The target is acyl carrier protein from Eubacteriales.

Target sequence: MKHELTQEEILVEIKDILSEYVEITRPLTSADRLIDDLGLDSFLIVYFITEIEDCFEIDIPETDFIELVTVKDLCERIQLEIKKHSTY

Starting minibinder: SKKLKSLDEFESKNKPALTKIRNEILEIIKEIIGDEDKELIAFIELILKFIEFRILAEGYKKYEAANQ

Predicted complex (target, then binder):
């Protein structure tokens, strides 16, 4: 059975995926905003979410993308979606 | 990075056709429901943009896989 991932474990994967698109010159924090602090544009955010979905084997509805403003928002959504997939 | 540049090039080539379709869909929606509620129309357009970007992202993933 898959176990719930901690926010710290998710941050490691997020950093690895994100480093393919933007230069990470400092440690990520949960308060970092995807657009304003990390420099992603709208398309790149959607592509990034798509990569995350593949990595964690989850689905995030497009109608919810507007809610994903910070790294914390993303981590919490990933945790939620992983929990859903572990429940049949 | 190389991936970012490749992604930007793919977007530039393929996005215009998708944007044209998105705009046509939005105009049809306006004809059906009217455009008096500007906040609702703006929200619908935003959701259509996310869907457009998702289609483009999935297209890029297939393009990238085929060129591995």
């Amino acid at each position: 059975m898959k176990h719930e991932l901690t926010q710290e474990e998710i941050l490691v994967e997020i950093k690895d995926i994100l480093s393919e698109y933007v230069e990470i010159t400092r440690p990520l924090t949960s308060a970092d905003r995807l657009i304003d602090d990390l420099g992603l544009d709208s398309f790149l955010i959607v592509y990034f979410i798509t990569e995350i979905e593949d990595c964690f084997e989850i689905d995030i509805p497009e109608t919810d993308f507007i809610e994903l403003v910070t790294v914390k928002d993303l981590c919490e959504r990933i945790q939620l979606e992983i929990k859903k997939h572990s429940t049949y | 990075s190389k991936k970012l540049k490749s992604l930007d090039e793919f977007e530039s080539k393929n996005k215009p056709a998708l944007t044209k379709i998105r705009n046509e869909i939005l105009e049809i929606i306006k004809e059906i429901i009217g455009d008096e509620d500007k906040e609702l129309i703006a929200f619908i357009e935003l959701i259509l943009k996310f869907i457009e970007f998702r289609i483009l992202a999935e297209g890029y993933k297939k393009y990238e896989a085929a060129n591995q």

All the structures and outcomes here are computed rather than measured.

The first mutant has tryptophan in place of Tyr60, which sits on the binder's second helix and rests against target Tyr47. It is predicted to perform worse against the target than the reference, meaning the best design so far, here the starting one. The complex cannot be modelled with confidence, so we can only guess that the larger indole fits poorly beside the target's ring.

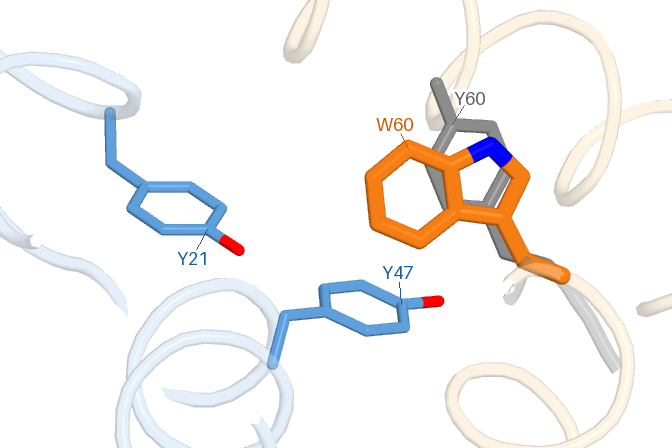
Tryptophan in place of binder Tyr60 near target Tyr21 and Tyr47, with the old side chain gray, the new one orange and the target's residues blue. Each close-up shows one of several predicted models, with close polar atoms joined by dashes; the text goes by what most predictions agree on, which may be fewer bonds.

Next comes valine in place of Phe50, a second-helix residue lying against target Glu62 and Phe65. Compared with the reference, this produces looser predicted binding. No reliable arrangement emerges, but a short, branched side chain probably cannot cover the surface that the ring does.

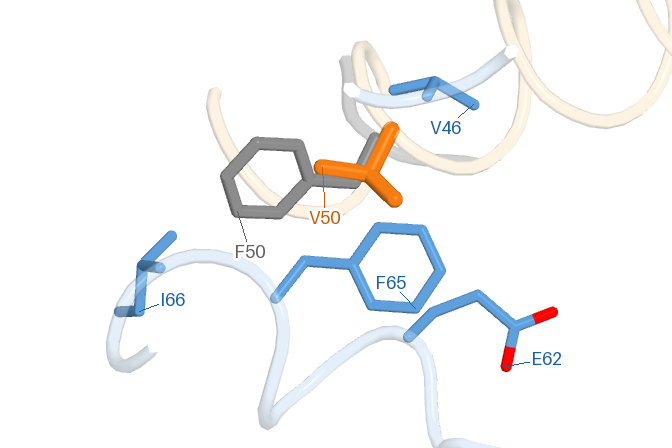
Valine in place of binder Phe50, with target Val46, Glu62, Phe65 and Ile66.

Further along that helix, Ala57 touches target Tyr47. Now, when it comes to serine in place of Ala57, modelled binding gets worse. The serine's contacts are uncertain, though a hydroxyl may be costly to bury where a methyl group meets an aromatic ring.

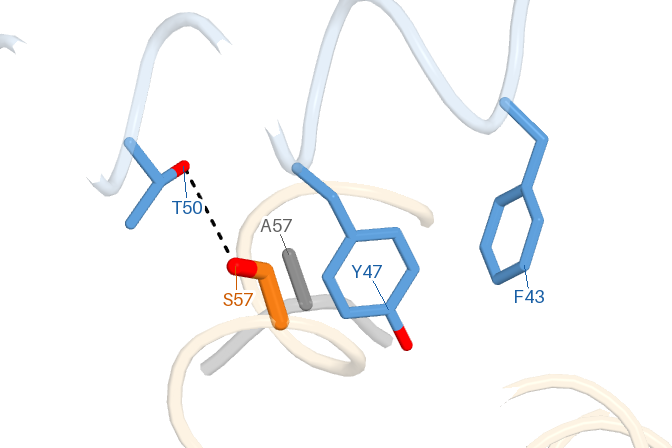
Serine in place of binder Ala57, with target Phe43, Tyr47 and Thr50.

Isoleucine in place of Arg54 changes a second-helix residue that forms salt bridges with target Glu53 and Glu62, and hydrogen bonds with target Thr50 and the backbone of Ile60. Basically, the edit pushes predicted binding sharply downward. The binder has no convincing placement, plausibly because isoleucine offers neither a charge nor side-chain hydrogen bonds to this acidic patch.

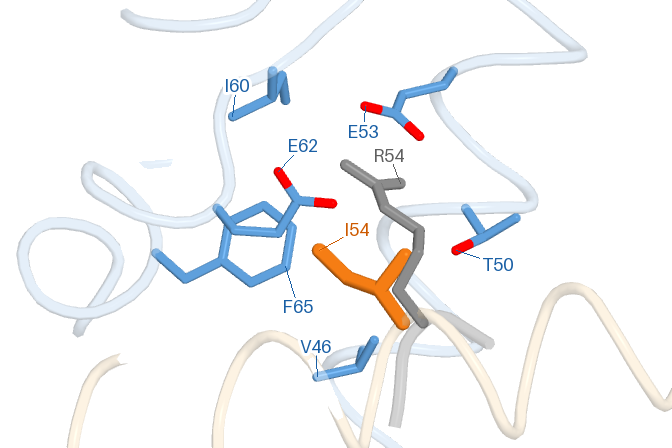
Isoleucine in place of binder Arg54, laid onto the reference pose, with target Val46, Thr50, Glu53, Ile60, Glu62 and Phe65.

On the binder's first helix, Leu4 meets target Leu44. Note that phenylalanine in place of Leu4 is expected to weaken the complex greatly. There is no dependable structure to inspect, but since both residues are hydrophobic, I suspect the ring's bulk and flat shape.

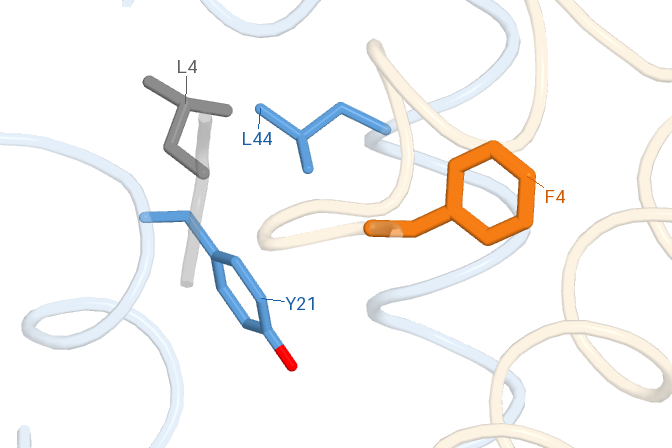
Phenylalanine in place of binder Leu4, laid onto the reference pose, with target Tyr21 and Leu44.

Back on the second helix, arginine in place of Phe53 replaces a ring that contacts target Ser42, Phe43 and Val46. For binding to the target, the edit is computed to be harmful. Where the arginine ends up is unclear; its long, positively charged side chain may be hard to accommodate on this patch.

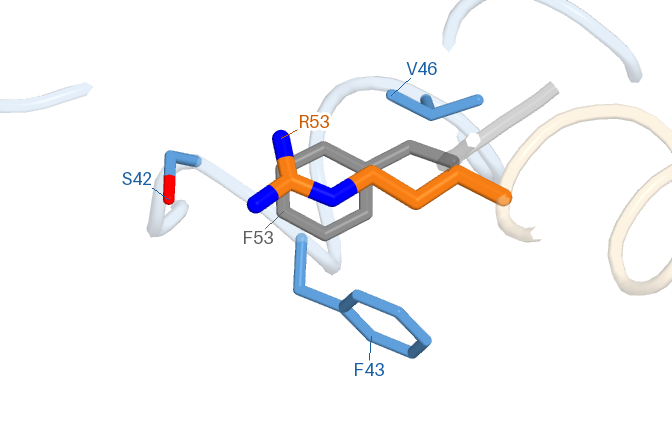
Arginine in place of binder Phe53, with target Ser42, Phe43 and Val46.

Another mutant has proline in place of Leu7, a first-helix residue nestled among target Tyr21, Phe43 and Tyr47. Against the target, it is predicted to perform far worse than the reference. No trustworthy bound structure results. Losing leucine's fit among the rings could be enough, and proline, which lacks a backbone amide hydrogen, may also disturb the helix.

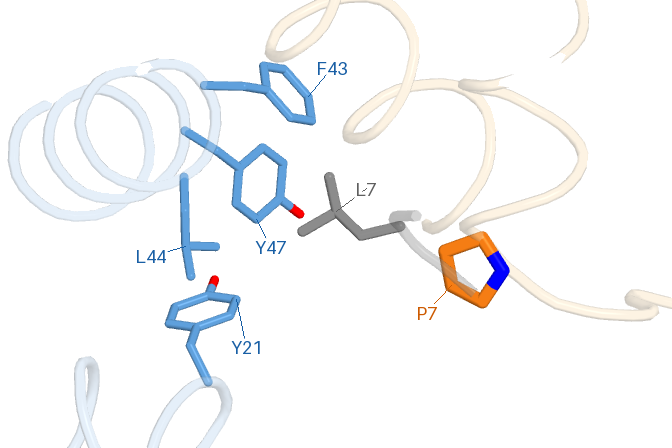
Proline in place of binder Leu7, laid onto the reference pose, with target Tyr21, Phe43, Leu44 and Tyr47.

Histidine in place of Phe50 returns to the binder's contact with target Glu62 and Phe65. Compared with the reference, it gives looser modelled binding. The new contacts cannot be assigned, but taken with valine, the result suggests that this site prefers a side chain that is both large and nonpolar.

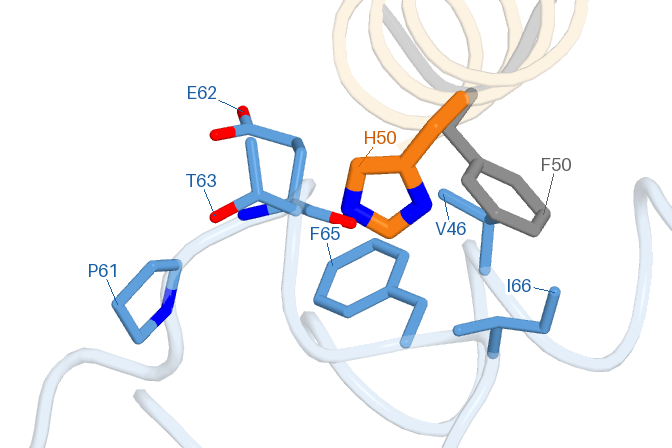
Histidine in place of binder Phe50, laid onto the reference pose, with target Val46, Pro61, Glu62, Thr63, Phe65 and Ile66.

Now, with valine in place of Phe53, the binder's ring beside target Ser42, Phe43 and Val46, predicted binding gets worse. The docking is again uncertain. Hydrophobicity alone seems insufficient here, and valine's branching next to the backbone may suit the helix poorly.

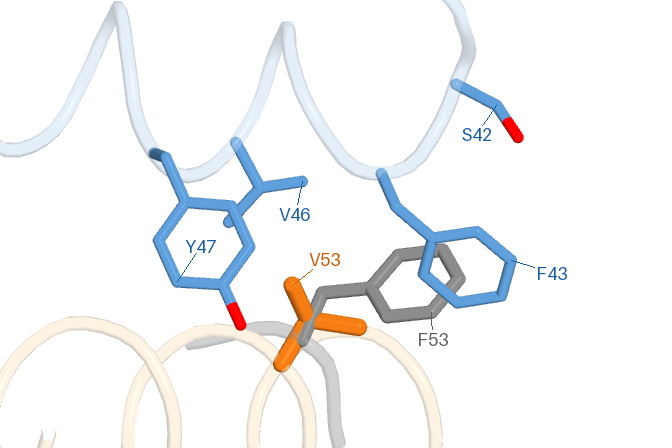
Valine in place of binder Phe53, with target Ser42, Phe43, Val46 and Tyr47.

Glutamate in place of Leu4 puts a charge where the binder touches target Leu44. Basically, this moves computed binding downward. The model leaves the interface unresolved, but a carboxylate is a poor partner for leucine. Together with the phenylalanine mutant, that points to a preference for a medium-sized aliphatic residue.

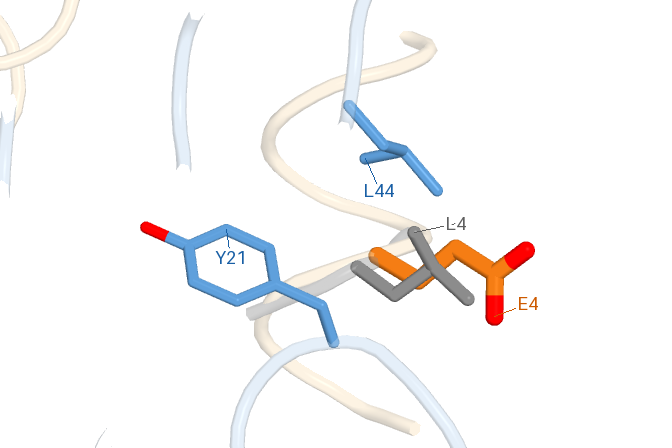
Glutamate in place of binder Leu4, with target Tyr21 and Leu44.

Methionine in place of Ala57 lengthens the binder side chain facing target Tyr47. This edit is expected to weaken the complex substantially. No well-defined binding mode appears. The likely trouble is crowding, since alanine may let the helix approach more closely than methionine can.

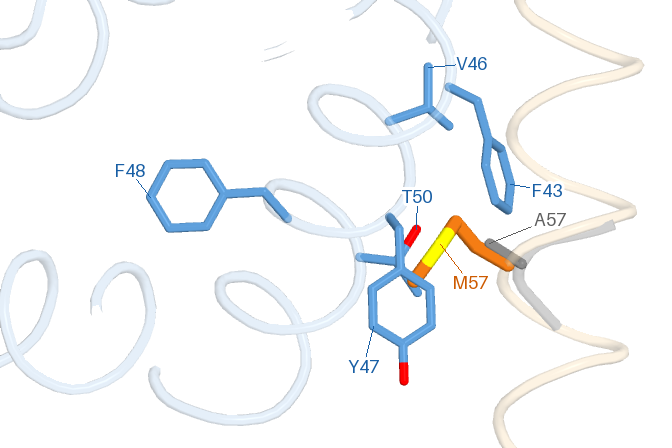
Methionine in place of binder Ala57, laid onto the reference pose, with target Phe43, Val46, Tyr47, Phe48 and Thr50.

Leucine in place of Arg54 revisits the binder's polar links to target Thr50, Glu53, Ile60 and Glu62. For predicted binding, the edit is very harmful, and the binder cannot be placed reliably. Leucine is comfortable in helices yet fares much as isoleucine does, which implicates the loss of arginine's charge and hydrogen bonds.

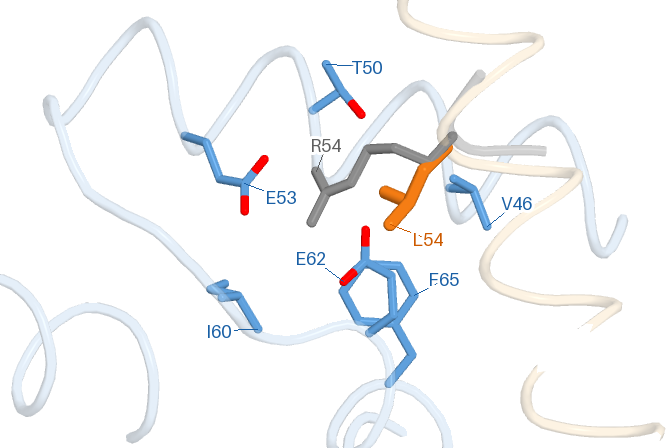
Leucine in place of binder Arg54, laid onto the reference pose, with target Val46, Thr50, Glu53, Ile60, Glu62 and Phe65.

Near the end of the second helix, leucine in place of Glu64 alters a residue that only grazes target Tyr47. Against the target, this mutant is predicted to perform about on par with the reference. The leucine makes no persistent contact, so the position probably lies at the margin of the interface. Like the edits before it, this one is not kept, and the starting design remains the reference.

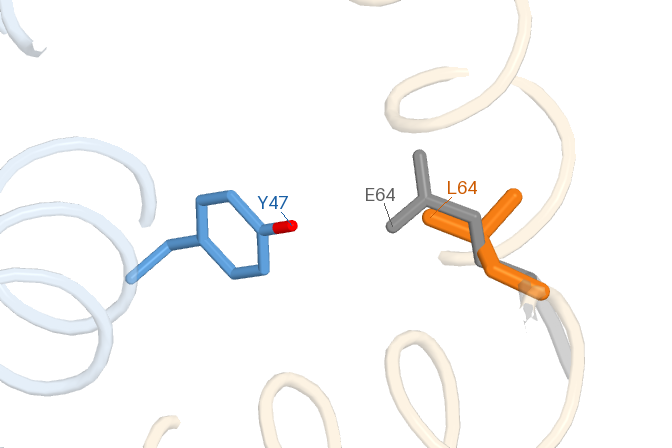
Leucine in place of binder Glu64, with target Tyr47.

Aspartate in place of Phe53 again changes the binder residue against target Ser42, Phe43 and Val46. Compared with the reference, it produces far tighter predicted binding, and this mutant becomes the reference. Asp53 still touches target Phe43 and Val46, but no longer Ser42.

Elsewhere, binder Lys3 gains a hydrogen bond to target Tyr47 and loses its salt bridge to Glu51. Binder Lys61 gains a hydrogen bond to the backbone of target Thr50, while binder Arg54 loses its bond to that threonine. Binder Glu11 also comes close to the like-charged target Asp41. Perhaps the short aspartate lets the helices settle in a way that phenylalanine, arginine and valine do not, but these mixed changes do not really explain so large a gain.

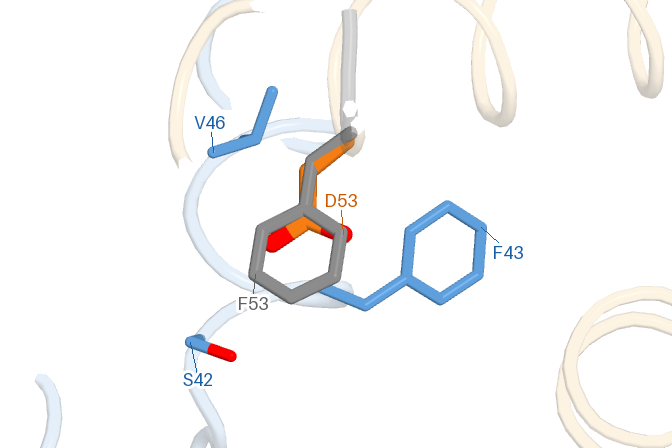
Aspartate in place of binder Phe53, with target Ser42, Phe43 and Val46.

With Asp53 carried forward, Glu11 on the first helix leans on target Phe43, close to Asp41. Now, when it comes to isoleucine in place of Glu11, modelled binding gets worse, so the glutamate stays. Isoleucine keeps the Phe43 contact and removes the charge conflict, and binder Phe50 picks up target Val46. However, binder Lys3 loses both its packing and its hydrogen bond with target Tyr47, binder Leu4 leaves target Tyr21, and binder Glu58 approaches the like-charged target Asp54. The local relief seems to be outweighed by poorer seating of the first helix and a new repulsion.

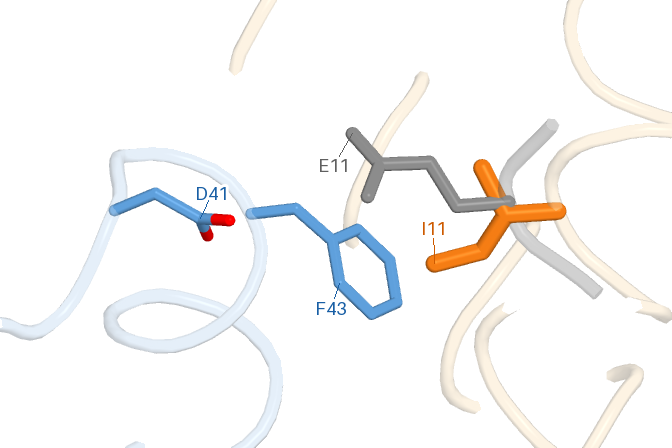
Isoleucine in place of binder Glu11, with target Asp41 and Phe43.

Isoleucine in place of Leu7 changes a binder residue that, in this reference, contacts target Tyr21, Phe43, Leu44 and Tyr47. Basically, the edit drives predicted binding steeply downward, and it is dropped. There is no credible pose to examine, but as the two residues are isomers, the aromatic cluster appears sensitive to where the side chain branches.

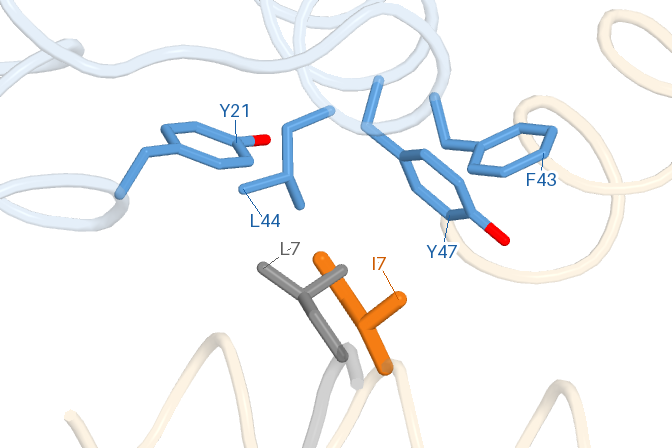
Isoleucine in place of binder Leu7, with target Tyr21, Phe43, Leu44 and Tyr47.

Glutamate in place of Lys62 reverses a charge on the binder's second helix, at a position with no lasting target contact. Note that this edit is expected to strengthen the complex, so it joins Asp53 in the reference. The glutamate does not engage the target consistently either, and the contacts leave the gain unexplained.

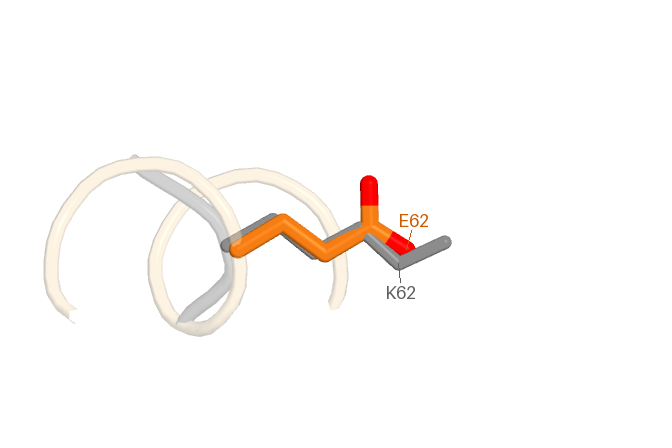
Glutamate in place of binder Lys62, with no target residue close enough to be drawn.

The best design overall therefore has aspartate in place of Phe53 and glutamate in place of Lys62. It is predicted to bind far better than the starting design, and its interface is modelled with confidence.

Final sequence: SKKLKSLDEFESKNKPALTKIRNEILEIIKEIIGDEDKELIAFIELILKFIEDRILAEGYKEYEAANQ

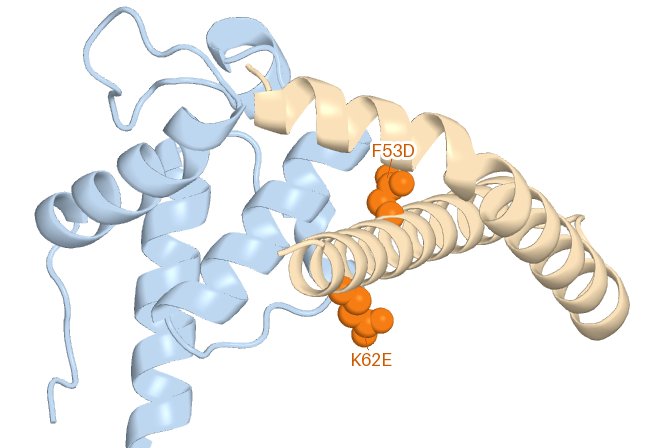
The whole final complex, with the target pale blue, the binder pale orange and the changed binder side chains, Asp53 and Glu62, as orange spheres.

For this target, the predictions favor close nonpolar packing around its Tyr21, Phe43 and Tyr47, with positive residues reaching its acidic side chains. On the binder's first helix, that means leucine at position 7 among those rings, and leucine at position 4 against target Tyr21 and Leu44. On the second helix, they favor a large nonpolar ring at 50 against target Phe65 and Ile66, a small alanine at 57 and tyrosine at 60 against target Tyr47, and arginine at 54 to pair with target Glu53 and Glu62. Binder Lys3 forms a salt bridge with target Glu20, as binder Lys61 does with target Glu51 and Asp54, though no mutant tests either lysine.

Among the residues tried, the predictions also prefer aspartate at binder position 53 and glutamate at 11 and 62, so an acidic target does not simply call for more positive charge. They disfavor aliphatic replacements at 54, bulk or a hydroxyl at 57, smaller or more polar residues at 50, tryptophan at 60, arginine or valine at 53, and phenylalanine or glutamate at 4. At position 7, both proline and a change as modest as isoleucine carry a heavy predicted cost.